# Mutations in a minibinder against a Thermoprotei archaeon protein

Target, a Nitrosopumilus output domain-containing protein: MGLPTRARLVKEAVDEALSLFGPSVREVVYYHCEVKFGVKREEVVFRLGELMSCLEEIFSEASKVVERQILDRLSVKLKVDLKGRGLRELAEGLEELLASL

Starting binder, 77 residues: MKTKAQILAERLVKLPKNPKPNTVEAVELRIEAKELLVEAMKDKNPEIAKELQEIIDELKKRLERLKKGEFGSEENQ

Predicted structure:
């Protein structure tokens, strides 16, 4: 069993941020992640780098807007200052992010 | 019956992973995807919606050039 509480909070943050853009955006993003990148919806929390690649393929330069909302929700949910970090940078330090502060 | 979002999602995954070169279809689909962002943000954050709309307007100009290139490629030298 991994880190279910913090992983759940990360998953919730991603879901909430995508839902700010409506159910259509959320559906498009998750479908793209699963079908093209092989990342199931419940696995996205462990594959934030692939999530960012999905966002870039779908939205190109506008992906930064979506990334920012995800990071803002993550900061709130985990009570961590993520200023200056992107989803790919978080993916590289994911174990540390999920374990503590 | 598939929803509009499902149709868009299925079309987007068929694009090449490298979005270059920009084809008419690729630009059209990316405009559709960005329009979802504008619709969501226009009441929540109008400044972001405006920025996204400007990006879409530039893509629409690119789309018109691509369509002209398919019918009269020698015009723009």
């Amino acid at each position: 069993m991994g880190l279910p509480t913090r992983a759940r909070l990360v998953k919730e943050a991603v879901d909430e941020a995508l839902s700010l853009f409506g159910p259509s955006v959320r559906e498009v993003v998750y479908y793209h992640c699963e079908v093209k990148f092989g990342v199931k919806r419940e696995e996205v929390v462990f594959r934030l780098g692939e999530l960012m690649s999905c966002l870039e393929e779908i939205f190109s330069e506008a992906s930064k807007v979506v990334e920012r909302q995800i990071l803002d929700r993550l900061s709130v949910k985990l009570k961590v200052d993520l200023k200056g970090r992107g989803l790919r940078e978080l993916a590289e330090g994911l174990e540390e992010l999920l374990a503590s502060l | 019956m598939k929803t509009k979002a499902q149709i868009l999602a299925e079309r987007l995954v068929k694009l090449p992973k490298n979005p270059k070169p920009n084809t008419v279809e690729a630009v059209e689909l990316r405009i559709e995807a960005k329009e979802l962002l504008v619709e969501a943000m226009k009441d929540k954050n109008p400044e972001i919606a405006k920025e996204l709309q400007e990006i879409i307007d530039e893509l629409k100009k690119r789309l018109e050039r691509l369509k002209k290139g398919e019918f009269g490629s020698e015009e723009n030298q």

The site is largely helical. Target Phe21, Val25, Phe59, Ala62 and Val66 form a hydrophobic patch under binder helix 2. Helix 1 and the following loop run from target Ser24 past Tyr31 to Lys36, while helix 3 lies against target Glu61 and Val65.

All structures and outcomes here are computational predictions, untested by experiment. Each trial mutates the incumbent, the best design so far, and only mutations that improve on it are carried forward.

## Trial 1: L36M and L37M

Binder Leu36 touches target Ser24 and Val25, and Leu37 sits among target Phe21, Val25, Phe59 and Val66. With methionine at both positions, predicted binding is weaker. Met36 loses target Val25, while Met37 keeps its partners but, being more flexible, may fit them less snugly.

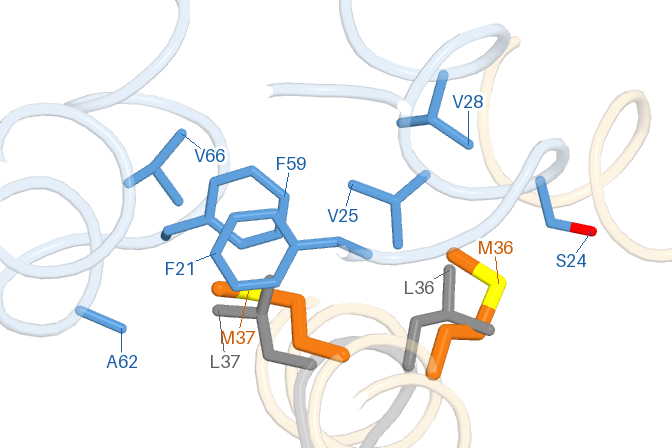
L36M and L37M, with old side chains gray, new ones orange and target residues, including Phe21, Val25 and Phe59, blue. Dashes in these pictures mark polar contacts in a single prediction; a bond that most other predictions lack is treated as absent in the text.

## Trial 2: A9R, L15I and K17Q

Binder Ala9 lies against target Val28 and Tyr31; Leu15 makes a backbone hydrogen bond to target Lys36, which Lys17 also touches. The predicted effect is strongly negative. The binder shifts, and none of the new residues holds a steady contact. Arginine may be too large and polar for alanine's place.

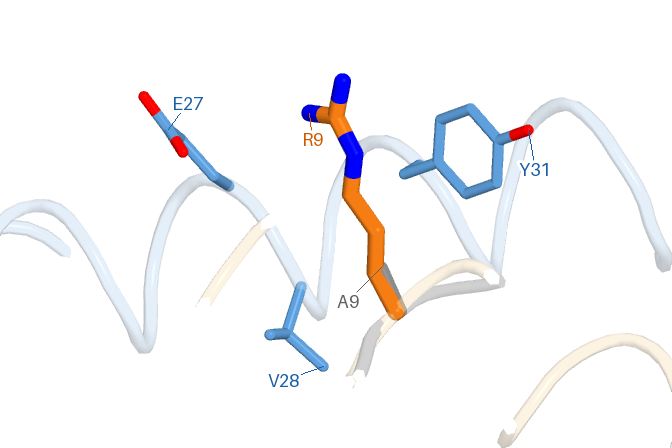
A9R beside target Glu27, Val28 and Tyr31.

## Trial 3: V13A and K34I

Binder Val13 touches target Tyr31, His32 and Val35. Lys34 lies on target Phe59 and Ala62, hydrogen-bonding to Ser60 and the Phe59 backbone. The pair is predicted to be advantageous and gives the new incumbent. Ala13 retains only target Tyr31, while binder Leu12 gains target Ile58. Ile34 keeps the packing without the hydrogen bonds, suggesting that a nonpolar side chain suits this spot, although neither mutation is tested alone.

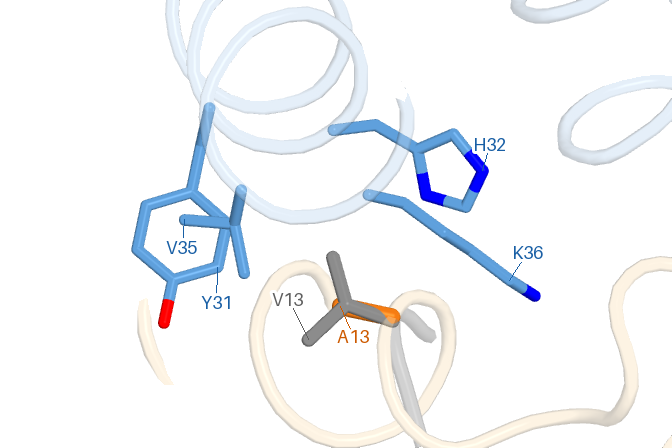
V13A beside target Tyr31, His32 and Val35.

## Trial 4: K17H and I48L

Binder Lys17 touches target Lys36 and Phe37, while Ile48 grazes target Val65, Arg68 and Gln69. Predicted binding is essentially unchanged. His17 adds a hydrogen bond to target Glu57, and Leu48 meets target Phe21 and Val65, but losses at binder Leu12 and Pro16 may offset these gains.

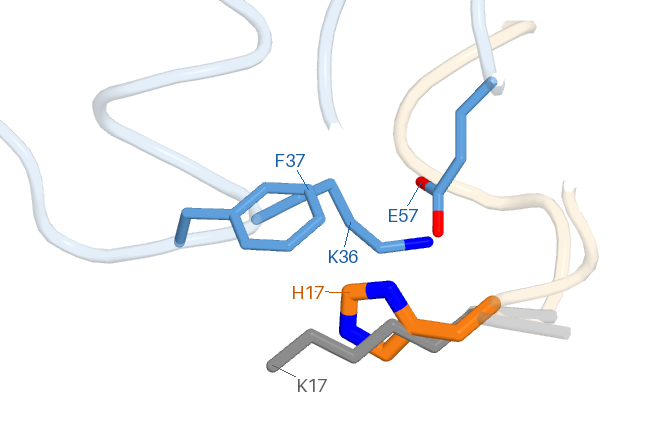
K17H near target Lys36, Phe37 and Glu57.

## Trial 5: A5F and L12A

In helix 1, Ala5 touches target Ser24 and Leu12 touches target Ile58. These mutations are expected to hurt considerably. Phe5 additionally reaches target Glu27 and Val28, and Ala12 trades its packing for a backbone hydrogen bond to target Lys36. Crowding or lost hydrophobic cover could be responsible.

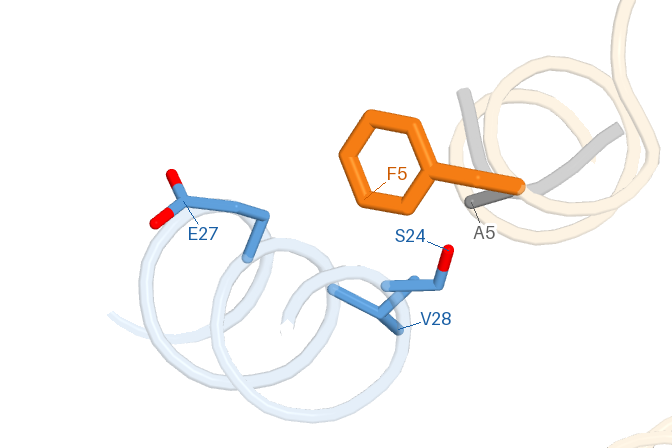
A5F beside target Ser24, Glu27 and Val28.

## Trial 6: L37Q, E51K and I55L

Binder Leu37 occupies the hydrophobic patch, Glu51 touches target Val65 and forms a salt bridge with Arg68, and Ile55 meets target Glu61 and Ala62. The set is predicted to be severely damaging. The binder can no longer be placed reliably, plausibly because glutamine brings polarity into the patch and lysine repels target Arg68.

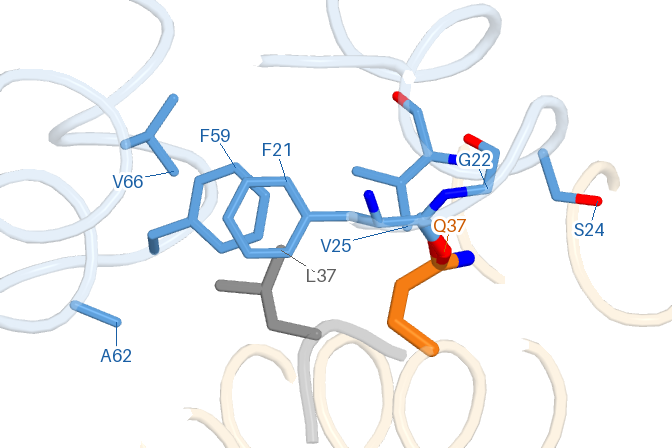
L37Q among target Phe21, Val25, Phe59 and Val66.

## Trial 7: L12R, A40G and E51L

Binder Leu12 and Ala40 rest on target Ile58 and Phe21, respectively, and Glu51 pairs with target Arg68. Predicted binding is much weaker. Arg12 keeps its partner, but Gly40 only skims the target and Leu51 has no lasting contact. The lost salt bridge and glycine's tendency to loosen helices may both matter.

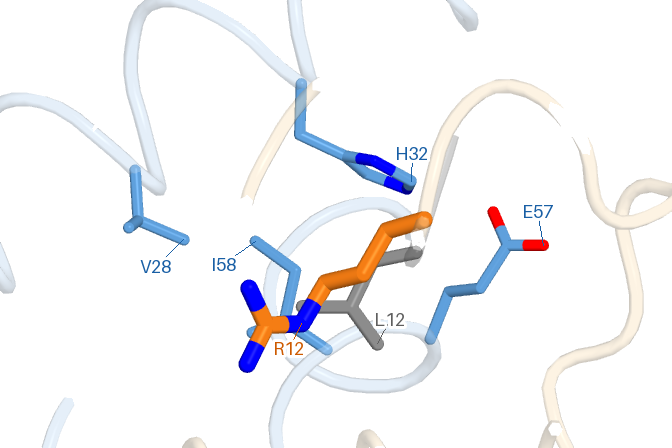
L12R near target Val28, His32 and Ile58.

## Trial 8: A13V, K17R and I34M

Binder Ala13 touches target Tyr31, Lys17 target Lys36 and Phe37, and Ile34 target Phe59 and Ala62. The combination is predicted to be tolerated, without gain, so the incumbent stays. Val13 adds target His32, Val35 and Lys36, Arg17 hydrogen-bonds to the target Lys36 backbone, and Met34 preserves the packing. The contacts do not explain the lack of improvement.

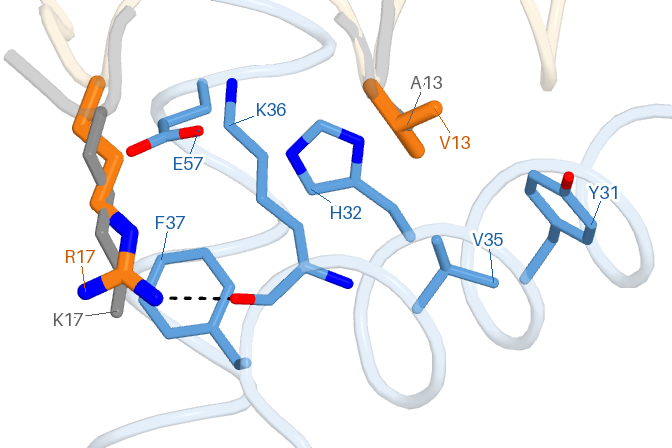
A13V and K17R near target Tyr31, Lys36 and Phe37.

## Trial 9: R30H and I34Q

Binder Arg30 hydrogen-bonds to the target Glu57 backbone and touches Ser60; Ile34 covers target Phe59 and Ala62. The predicted effect is negative. His30 keeps the bond but loses target Ser60. Gln34 adds a bond to the target Phe59 backbone, which may not repay the cost of burying an amide.

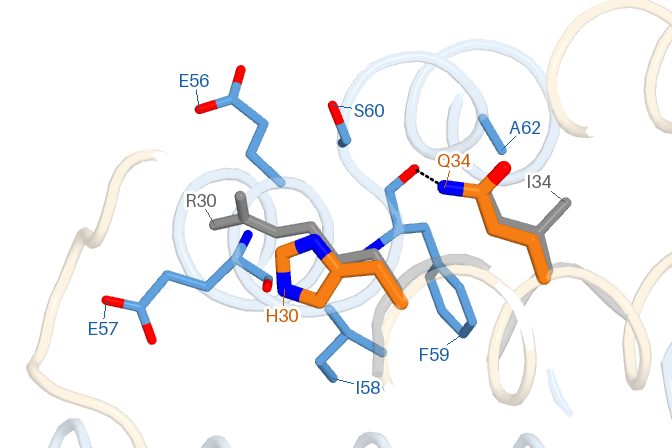
R30H and I34Q along target Glu57, Phe59 and Ser60.

## Trial 10: P16L and R30P

Binder Pro16 makes a backbone hydrogen bond to target Lys36, and Arg30 bonds to the target Glu57 backbone. Replacing both is expected to hurt. Leu16 reaches target His32 and Glu57, but the loop lets go of target Lys36 and Phe37. Pro30 cannot donate a hydrogen bond and may also strain helix 2.

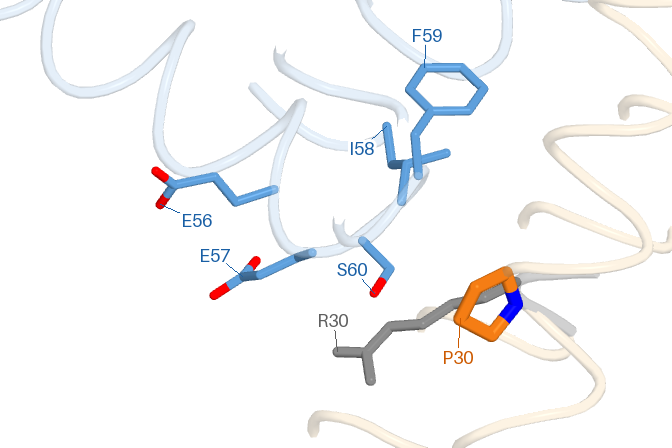
R30P beside target Glu57 and Ser60.

## Trial 11: L12W, L37F and I48V

Binder Leu12 touches target Ile58, Leu37 fills the hydrophobic patch, and Ile48 brushes the site's edge. Predicted binding is far weaker, and no dependable arrangement of the complex emerges. One or both aromatic rings may be too bulky to replace leucine.

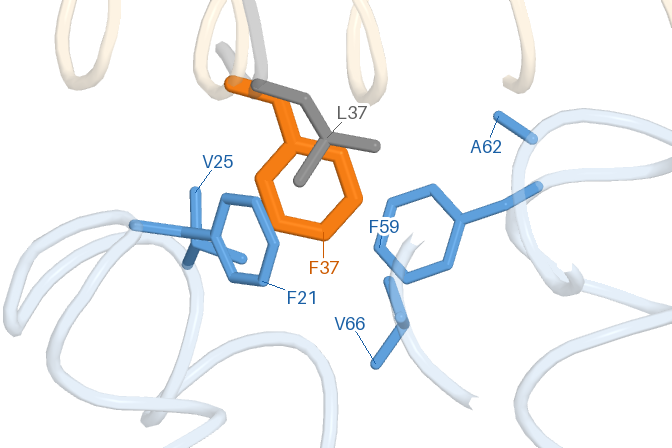
L37F among target Phe21, Val25, Phe59 and Val66.

## Trial 12: A9L, L36Y and M41W

Binder Ala9 meets target Val28 and Tyr31, Leu36 lightly touches target Phe21, Ser24 and Val25, and Met41 covers target Leu20 and Phe21. These enlargements are predicted to be very damaging. Leu9 exchanges target Tyr31 for Ile58, Tyr36 finds no stable partner, and Trp41 adds target Gln69. The extra bulk may disturb how the helices sit.

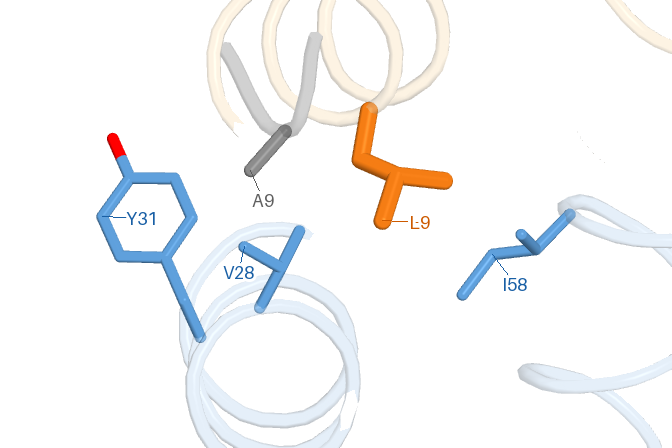
A9L near target Val28, Tyr31 and Ile58.

## Trial 13: L8W and I55R

Binder Leu8 has no consistent target partner, whereas Ile55 rests on target Glu61 and Ala62. The predicted effect is sharply negative. Trp8 gains target Val28 and Arg55 keeps isoleucine's partners, so their contacts offer no clear explanation.

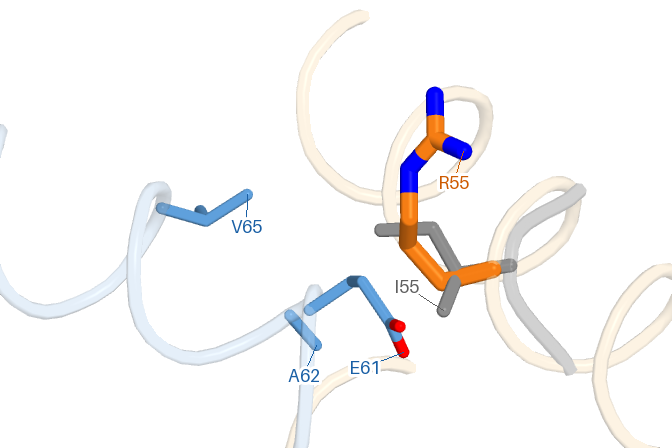
I55R beside target Glu61, Ala62 and Val65.

## Trial 14: Q6M and R62E

Binder Gln6 grazes target Glu27, and binder Arg62 forms a salt bridge with target Glu61. Predicted binding stays about the same, and the incumbent remains. Neither new residue engages the target steadily, suggesting that this salt bridge contributes little.

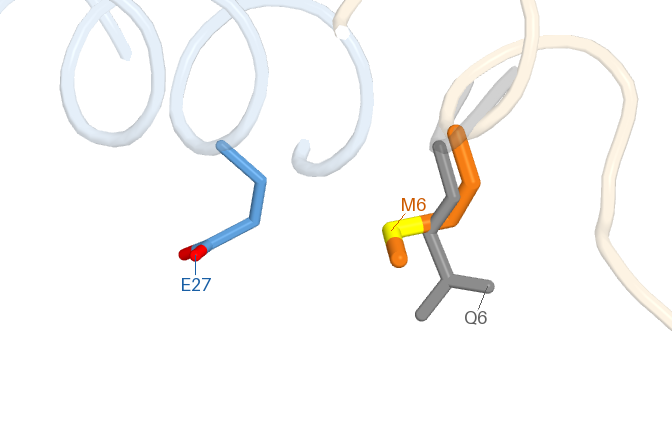
Q6M near target Glu27.

## Trial 15: A9I, L15Q and A33R

Binder Ala9 faces target Val28 and Tyr31, Leu15 bonds through its backbone to target Lys36, and Ala33 sits on target Ile58 and Phe59. The mutations are expected to hurt badly. Ile9 loses target Val28 and Gln15 disengages. Arg33 hydrogen-bonds to the target Ile58 backbone, but binder Arg30 loses its own bond, perhaps through crowding.

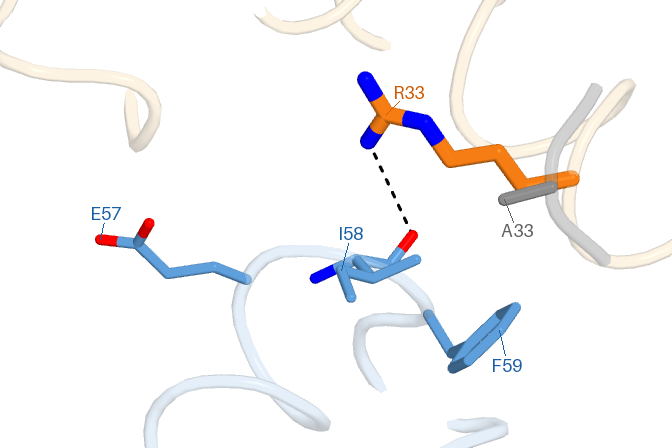
A33R beside target Glu57, Ile58 and Phe59.

## Trial 16: A13V, R30H and L36M

Binder Ala13 touches target Tyr31, Arg30 engages target Glu57 and Ser60, and Leu36 scarcely reaches the target. Predicted binding is stronger, and this design becomes the incumbent. Val13 adds target His32, Val35 and Lys36, His30 preserves arginine's contacts, and Met36 settles on target Ser24 and Val25. Fuller packing is a plausible cause, but each mutation also appears in an earlier trial without gain, so the credit belongs to the combination.

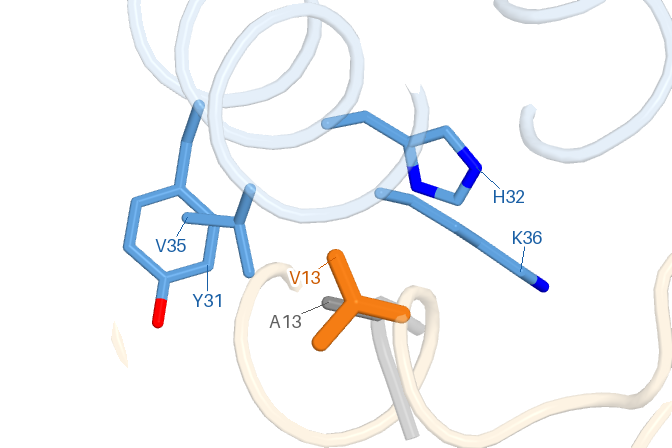
A13V beside target Tyr31, His32, Val35 and Lys36.

## Trial 17: A33L and I55R

Binder Ala33 lies on target Ile58 and Phe59, and Ile55 on target Glu61 and Ala62. The pair is predicted to be highly damaging. Both positions keep their partners, yet binder Leu37 loses target Val66 and Glu10 loses target Tyr31, as though the longer side chains wedge the surfaces apart.

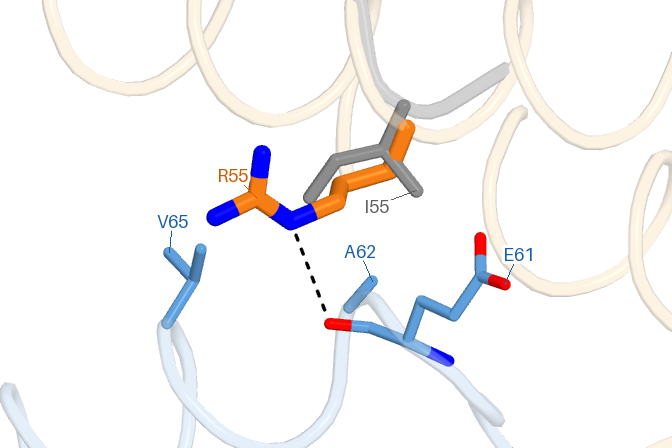
I55R near target Glu61, Ala62 and Val65.

## Trial 18: K17R, I34Q and A40V

Binder Lys17 touches target Lys36, Ile34 target Phe59 and Ala62, and Ala40 target Phe21. Here the predicted effect is negative. Arg17 and Gln34 gain hydrogen bonds to the target backbone and Val40 keeps its partner, but binder Met36 loses target Ser24. As in trial 9, glutamine may suit this nonpolar spot less well than isoleucine.

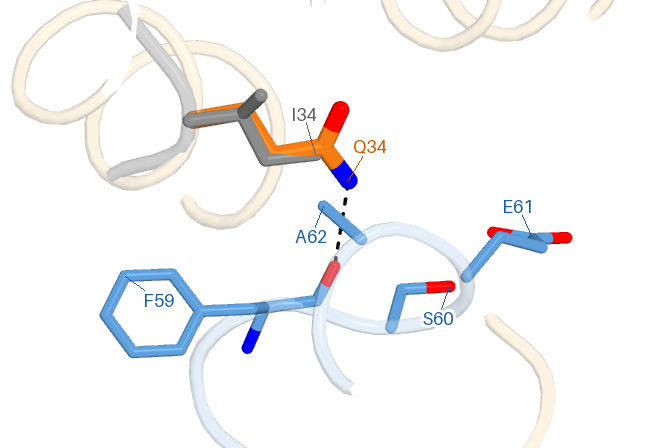
I34Q beside target Phe59, Ser60 and Ala62.

## Trial 19: V13H and K17E

Binder Val13 spans target Tyr31, His32, Val35 and Lys36, the last also touched by binder Lys17. With these mutations, predicted binding is much weaker. His13 retains only target Val35, and Glu17 stays against target Lys36. Lost packing probably outweighs any new charge attraction.

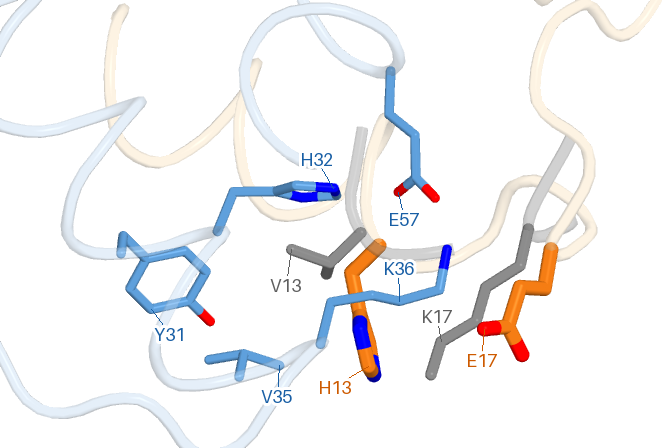
V13H and K17E near target Tyr31, Val35 and Lys36.

## The final design: R30H, K34I and L36M

The best design comes from trial 16, with binder position 13 back at its original valine. Its interface is modelled with confidence, and its predicted binding is far stronger than the starting binder's.

Final binder: MKTKAQILAERLVKLPKNPKPNTVEAVELHIEAIEMLVEAMKDKNPEIAKELQEIIDELKKRLERLKKGEFGSEENQ

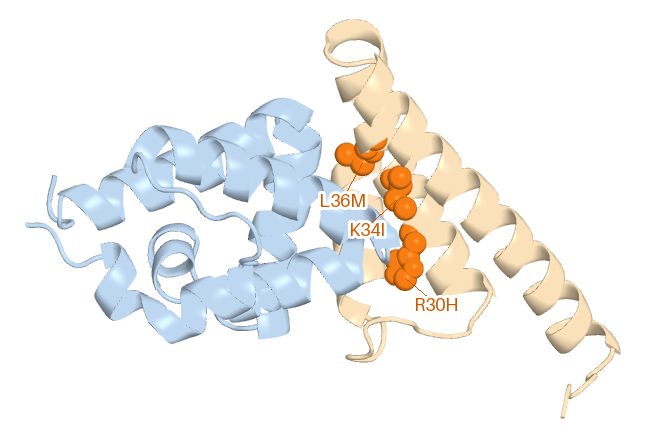
The final complex, with the target pale blue, the binder pale orange and side chains differing from the start as orange spheres.

## What the target wants from a binder

The predictions favor a nonpolar helix 2 face: Leu37 in the hydrophobic patch, Ile34 on target Phe59 and Ala62, and Met36 on target Ser24 and Val25. Around it, they favor alanine at binder positions 5, 9, 33 and 40, and medium-sized hydrophobic residues at 12, 13, 41 and 55. Retained polar contacts link binder His30 to the target Glu57 backbone, the loop backbone to target Lys36, and binder Glu51 to target Arg68. Binder positions 6 and 62 appear more permissive.

Because mutations come in groups, individual preferences remain inferences. The predictions argue against enlarging the close-fitting alanines, placing polar or aromatic residues at binder position 37, introducing arginine at 55, and trading nonpolar packing for extra hydrogen bonds.